The target is an ATP-dependent bacterial DNA ligase, or possibly one domain of it: MADTIDAVVMGYDVGQGKRASFGIGDFLIGVYESDLDSFVTVAKVGTGLTDQEWREMKLKCQMSNVKSKPENYNVKKEMNCDHWVGPKIVVEILADEITKSPMHTSGYALRFPRLVTFREKKPQDATTVQELLNMFKLQQESR

The starting design is a 66-residue minibinder: NEKIKKLKKAIEEILDSAEDAAQLARIELDLIDENPSSAKKRRKKIKRYLLLFIRFAKEIIEKAAQ

Predicted structure:
Amino acid sequence: MADTIDAVVMGYDVGQGKRASFGIGDFLIGVYESDLDSFVTVAKVGTGLTDQEWREMKLKCQMSNVKSKPENYNVKKEMNCDHWVGPKIVVEILADEITKSPMHTSGYALRFPRLVTFREKKPQDATTVQELLNMFKLQQESR
Amino acid sequence: NEKIKKLKKAIEEILDSAEDAAQLARIELDLIDENPSSAKKRRKKIKRYLLLFIRFAKEIIEKAAQ
């Protein structure tokens, strides 16, 4: 990708190992669908954070935890998470490429997604599906 | 020529989707290593990812054959 995106953390899966002090193995991210005021998925992220960033993610997820998947989360059953979080955590993400994918409700996946930083943004100010589509088109034009 | 371009595009989309499915499967395998009691759940997810990829690839092949 020529630029980063701002994505919303939607949920996570439990993990152990080096992240055991934290308990998260990966998290699910999405982009904003403004026409439906909803969130659609683009990736699960399981690497690319420092230990300190994983600890910060755990804290933010604990503060945003919800009992069930929010109604405005459009998530394929294959992308279900162990735990869901409200749409409050915005992250800047870099990836190598945007690809077409049947795994995600955005229609796209991110190849090798990694965290750049946590953003202080409202979830409705995250990258939109249309912006992601435009980035994909520009990427394909340069191939 | 146009038939070769259409075939190359189809192959590229299939390869990209295969890599996406592989990346997701790797996450699940790492989660099994971290929490072996989740193995049944994680293997089921991997199977679903592969089935979705197969369906997607079949659709691409059918469209390219028209």
């Amino acid at each position: 990708m020529a630029d980063t995106i701002d994505a919303v953390v939607m949920g996570y899966d439990v993990g152990q190992g080096k992240r055991a002090s934290f308990g998260i193995g990966d998290f699910l991210i999405g982009v904003y669908e403004s026409d439906l005021d909803s969130f659609v998925t683009v990736a699960k992220v399981g690497t690319g954070l420092t230990d300190q960033e994983w600890r910060e993610m755990k804290l933010k997820c604990q503060m945003s935890n919800v009992k069930s998947k929010p109604e405005n989360y459009n998530v394929k059953k294959e992308m279900n998470c162990d735990h869901w979080v409200g749409p409050k955590i915005v992250v800047e993400i870099l990836a190598d490429e945007i690809t077409k994918s049947p795994m995600h409700t955005s229609g796209y996946a991110l190849r090798f997604p990694r965290l750049v930083t946590f953003r202080e943004k409202k979830p409705q100010d995250a990258t939109t599906v249309q912006e992601l589509l435009n980035m994909f088109k520009l990427q394909q034009e340069s191939r | 020529n146009e038939k070769i371009k259409k075939l190359k595009k189809a192959i590229e989309e299939i390869l990209d989707s295969a890599e996406d499915a592989a990346q997701l499967a790797r996450i699940e395998l790492d989660l099994i290593d971290e929490n072996p009691s989740s193995a049944k759940k994680r293997r089921k997810k991997i199977k679903r990812y592969l089935l979705l990829f197969i369906r997607f690839a079949k659709e691409i092949i059918e469209k390219a054959a028209q």

The binder lays two helices across a site that combines the target's nonpolar Met79, Pro102 and Met103 with charged residues such as Asp13, Lys44, Asp82, Lys100 and Arg111. All structures and binding effects described here are computed, not measured. Each variant carries one or two swaps in the binder and is compared with the reference, the best design so far.

What happens on changing tyrosine 49 to glutamate? This second-helix tyrosine hydrogen-bonds to the backbone of the target's Glu78 and rests against Glu78, Met79 and Met103. The swap is expected to hurt badly, and no reliable binding arrangement emerges. It probably both strips cover from the methionines and brings a repelling charge near Glu78.

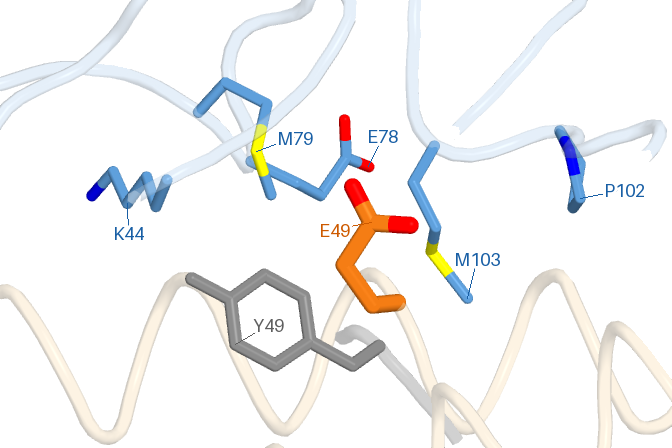
Tyrosine 49 (gray) to glutamate (orange), overlaid on the reference pose, with the target's Glu78, Met79 and Met103 in blue. Here and below, any dashes link polar atoms that lie close in one sampled model; only those that persist from model to model count as bonds in the text.

How about leucine 31 to aspartate together with phenylalanine 56 to valine? The leucine, on the first helix, touches the target's Gly25, and the phenylalanine, on the second, touches its Pro102. This pair is expected to hurt. The binder's placement becomes uncertain, perhaps through lost nonpolar contact, though neither swap can be blamed alone.

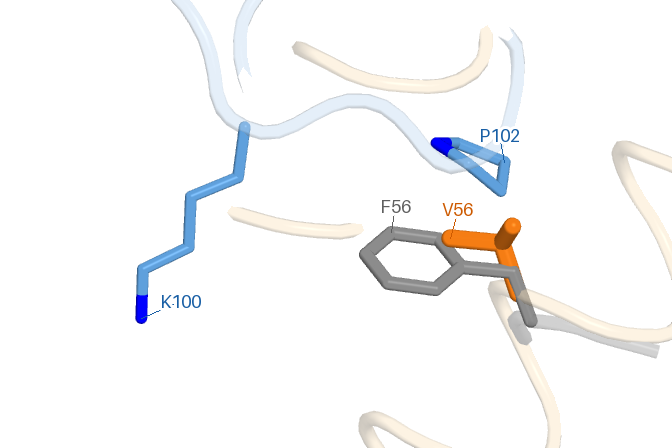
Phenylalanine 56 to valine, overlaid on the reference pose near the target's Lys100 and Pro102.

What follows from glutamate 13 to asparagine plus glutamate 34 to alanine? On the binder's first helix, Glu13 forms a salt bridge with the target's Lys100. Glu34 forms one with the target's Arg19 and lies against its Gln16, hydrogen-bonding to the backbone. Together the swaps are expected to hurt greatly. No dependable pose remains, and lost charge pairing is a plausible cause.

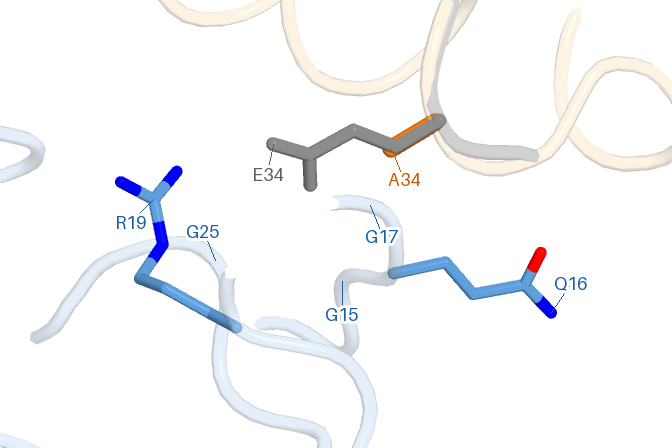
Glutamate 34 to alanine, overlaid on the reference pose beside the target's Gln16 and Arg19.

How does aspartate 20 to leucine fare? This first-helix aspartate hydrogen-bonds to the target's Ser101 and touches its Ala109. Leucine is expected to hurt severely, leaving the binding mode unresolved. Its side chain cannot form hydrogen bonds, which suggests that Ser101 needs a polar partner.

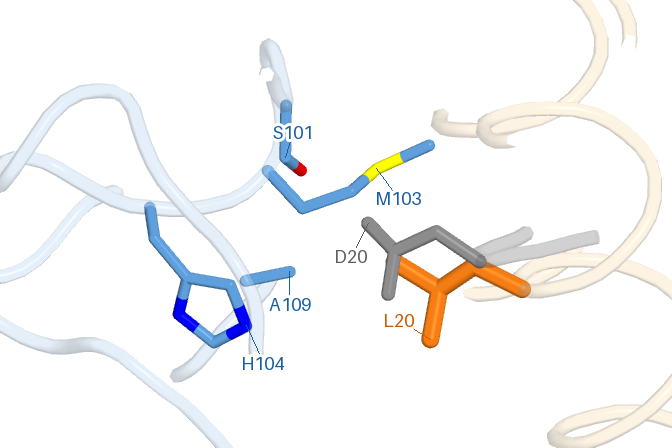
Aspartate 20 to leucine, set on the reference pose by the target's Ser101 and Ala109.

What does leucine 24 to serine do? From the first helix, the leucine sits against the target's Met79 and Met103. The swap is expected to hurt a great deal, and the binder cannot be placed with confidence. A small polar group is probably a poor match for two methionines.

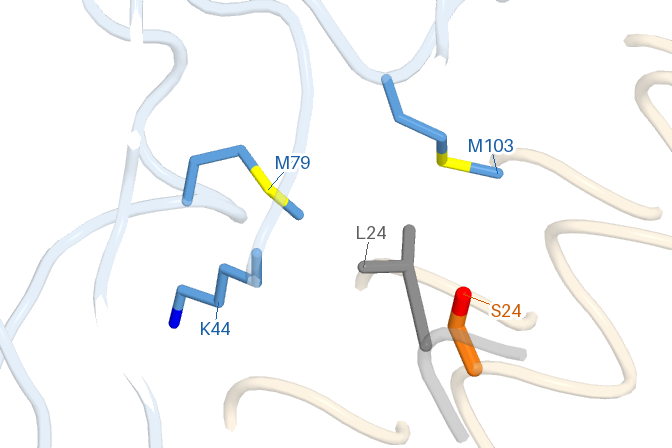
Leucine 24 to serine, set on the reference pose by the target's Met79 and Met103.

What about glutamate 13 to isoleucine with glutamate 34 to methionine? The glutamates pair with the target's Lys100 and Arg19, respectively. These swaps are expected to hurt sharply and yield no trustworthy pose. Nonpolar side chains cannot keep those salt bridges, but the variant does not show which position matters more.

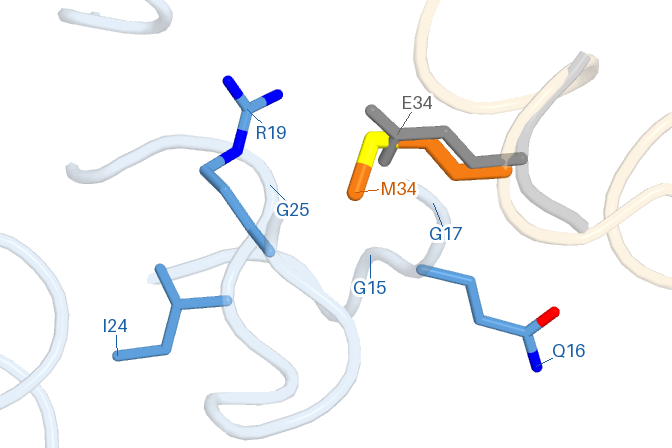
Glutamate 34 to methionine, overlaid on the reference pose near the target's Gln16 and Arg19.

How does leucine 24 to phenylalanine turn out? An aromatic ring replaces the branched chain touching the target's Met79 and Met103. It is expected to hurt badly, with no settled placement. The ring may be too large or rigid, since being nonpolar is evidently not enough.

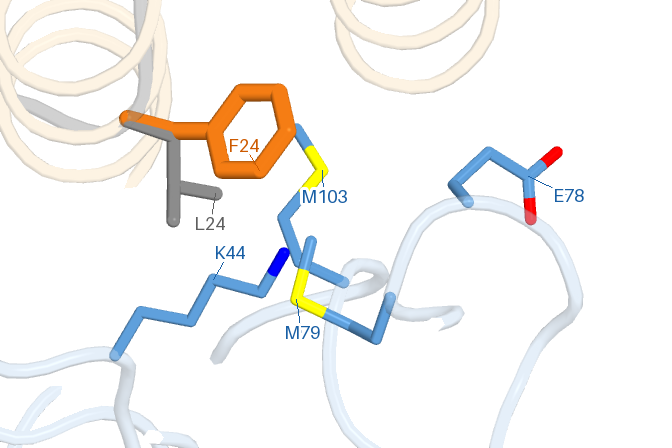
Leucine 24 to phenylalanine, laid onto the reference pose by the target's Met79 and Met103.

And leucine 24 to glycine? This removes the side chain that meets the target's two methionines. The removal is expected to hurt greatly. The pose is again uncertain, probably because glycine leaves a gap and may also loosen the helix.

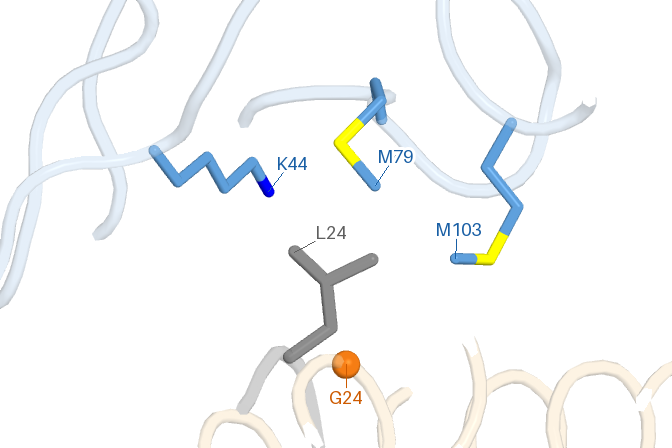
Leucine 24 to glycine, with the target's Lys44, Met79 and Met103.

What comes of isoleucine 27 to valine? The first-helix isoleucine leans on the target's Asp26 and Lys44, and valine is one carbon smaller. The change is expected to hurt. No reliable pose shows why, but valine may lack the reach to keep those contacts.

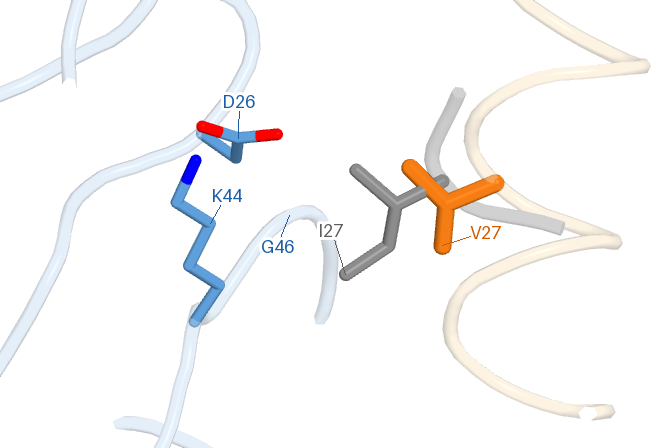
Isoleucine 27 to valine, with the target's Asp26, Lys44 and Gly46.

What is the effect of glutamate 12 to arginine? This first-helix glutamate has no consistent contact with the target. The swap is expected to help greatly, and the variant becomes the reference, so Arg12 carries forward. The new arginine lies near the target's Arg143, another positive charge, so the contacts do not explain the gain.

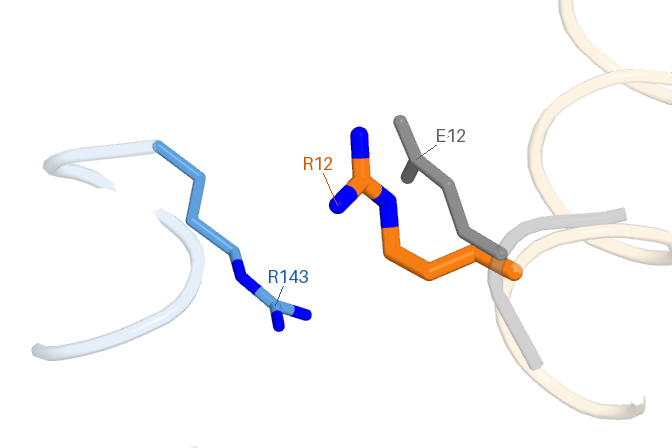
Glutamate 12 to arginine, with the target's Arg143.

How does this reference respond to leucine 24 to phenylalanine plus phenylalanine 56 to leucine? The binder's Leu24 touches the target's Met79 and Met103, and its Phe56 touches the target's Pro102. The combination is expected to hurt severely, and the placement becomes unreliable. Phe24 was damaging alone and could account for this, leaving the effect of Leu56 unknown.

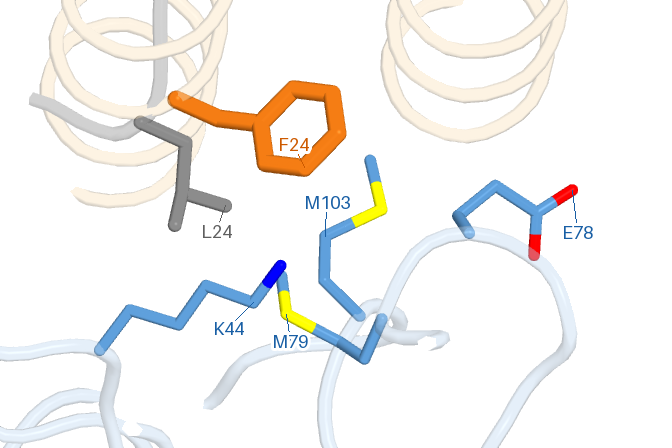
Leucine 24 to phenylalanine, with the target's Lys44, Glu78, Met79 and Met103.

What about glutamate 28 to glutamine with arginine 48 to isoleucine? The first-helix glutamate sits near the target's similarly charged Asp13, while the second-helix arginine lies against the target's Lys77 and Glu78. These swaps are expected to hurt a great deal. The binder's Gln28 makes no lasting contact, its Ile48 keeps only Glu78, and its Arg42 loses a salt bridge that the reference makes with Asp13. The lost contacts may outweigh any relief from separating like charges.

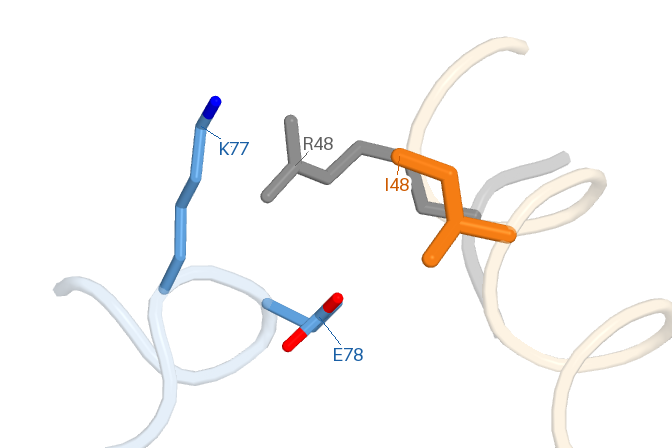
Arginine 48 to isoleucine, with the target's Lys77 and Glu78.

Where do glutamate 13 to glutamine and phenylalanine 53 to tyrosine lead? The glutamate rests on and forms a salt bridge with the target's Lys100, while the second-helix phenylalanine only grazes its Met103. The pair is expected to hurt badly. The binder's Tyr53 still grazes Met103, but its Gln13 hardly reaches Lys100, and its Lys9 is no longer near that lysine. The lost salt bridge is the likeliest cause, consistent with the earlier swaps at position 13, though none was made alone.

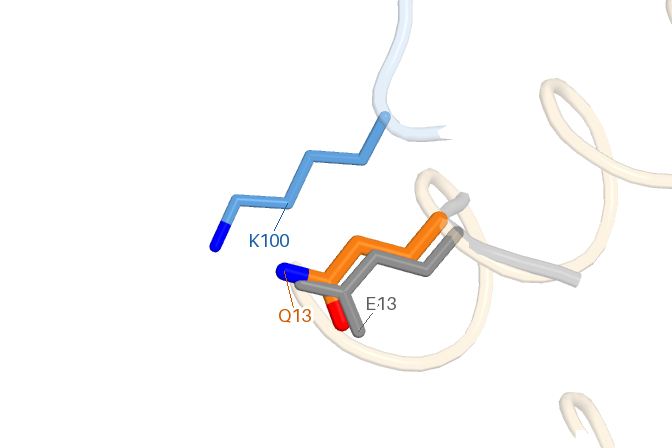
Glutamate 13 to glutamine, with the target's Lys100.

What happens with aspartate 20 to glutamate and glutamate 34 to alanine? In the reference, the aspartate hydrogen-bonds to the target's Ser101, and the glutamate engages its Gln16 and Arg19. This combination is expected to help, and both swaps enter the reference.

The binder's Glu20 keeps the hydrogen bond and also lies against the target's Met103 and Ala109, while its Ala34 meets the target's Gly15 and Gln16. Elsewhere, the binder's Phe56 gains contact with the target's Lys100, its Leu31 leaves the target's Gly25, and its Arg42 and Lys45 lose salt bridges to the target's Asp13. Longer reach with the same acidic group may favor Glu20, but neither swap is isolated. Since Ala34 is acceptable here, its earlier poor showing more likely reflects the accompanying loss of Glu13.

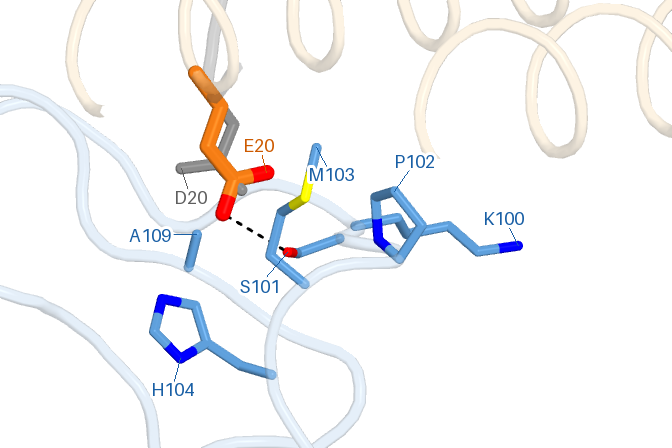
Aspartate 20 to glutamate, with the target's Ser101, Met103 and Ala109.

How does alanine 21 to threonine fare? This first-helix alanine only brushes the target's Met103. Threonine is expected to help and is kept in the new reference. It rests against Met103, probably filling space that alanine leaves open.

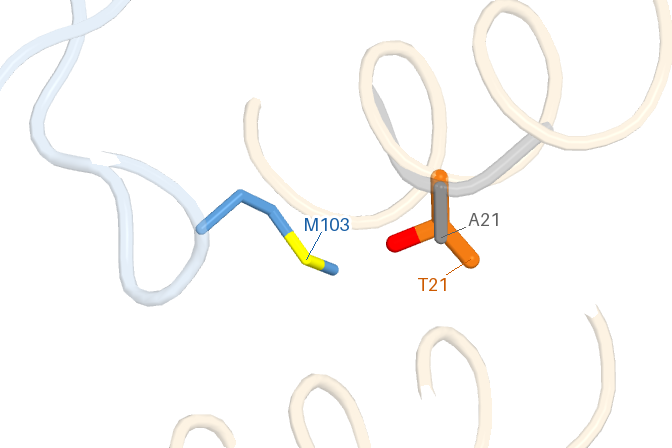
Alanine 21 to threonine, with the target's Met103.

What does leucine 24 to tyrosine do? The leucine still sits against the target's Met79 and Met103. The swap is expected to hurt greatly. Tyrosine keeps both methionine contacts, reaches the target's Lys44 and His104, and hydrogen-bonds to that histidine. However, the binder's Ile27 loses the target's Lys44, and its Ala34 loses the target's Gly15. The bulky ring may gain its own contacts by disturbing the fit farther along the helix.

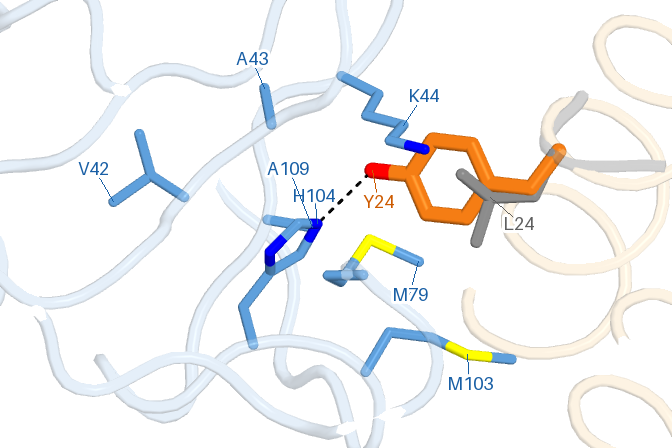
Leucine 24 to tyrosine, with the target's Lys44, Met79, Met103 and His104.

The best design overall combines glutamate 12 to arginine, aspartate 20 to glutamate, alanine 21 to threonine and glutamate 34 to alanine. It is predicted to be far better than the start, with a confidently modelled interface: NEKIKKLKKAIREILDSAEETAQLARIELDLIDANPSSAKKRRKKIKRYLLLFIRFAKEIIEKAAQ

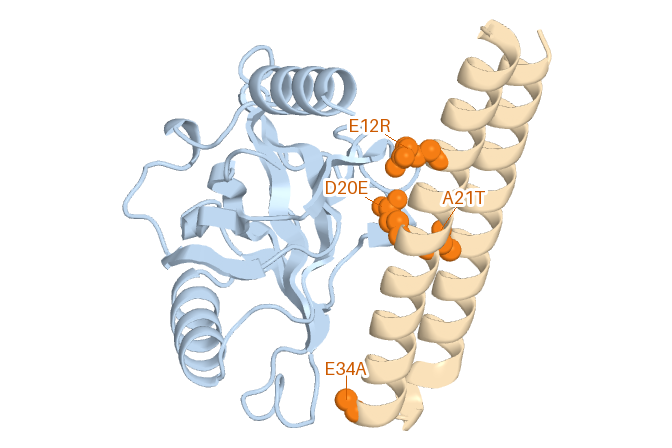
The final complex, with the target in pale blue, the binder in pale orange and the changed side chains as orange spheres.

The predictions favor a binder that fits closely over the target's Met79 and Met103, using leucine at binder position 24, tyrosine at 49 and threonine at 21. Nearby, they prefer isoleucine to valine at 27, against the target's Asp26 and Lys44. They also favor an acidic hydrogen-bond partner at 20 for the target's Ser101 and, on the evidence of paired swaps, glutamate at 13 for its Lys100. Arginine at 12 is strongly favored for unclear reasons, and position 34 can be alanine, at least alongside the binder's Glu20.

The changes to avoid, by the same predictions, are tiny or aromatic residues at 24, glutamate at 49, leucine at 20 and probably any loss of charge at 13. The binder's Glu28, Leu31, Arg48 and Phe56 are worth keeping too, although they were changed only in pairs. Neither extra contacts nor fewer like charges guarantee better predicted binding, so each swap is best judged across the whole interface.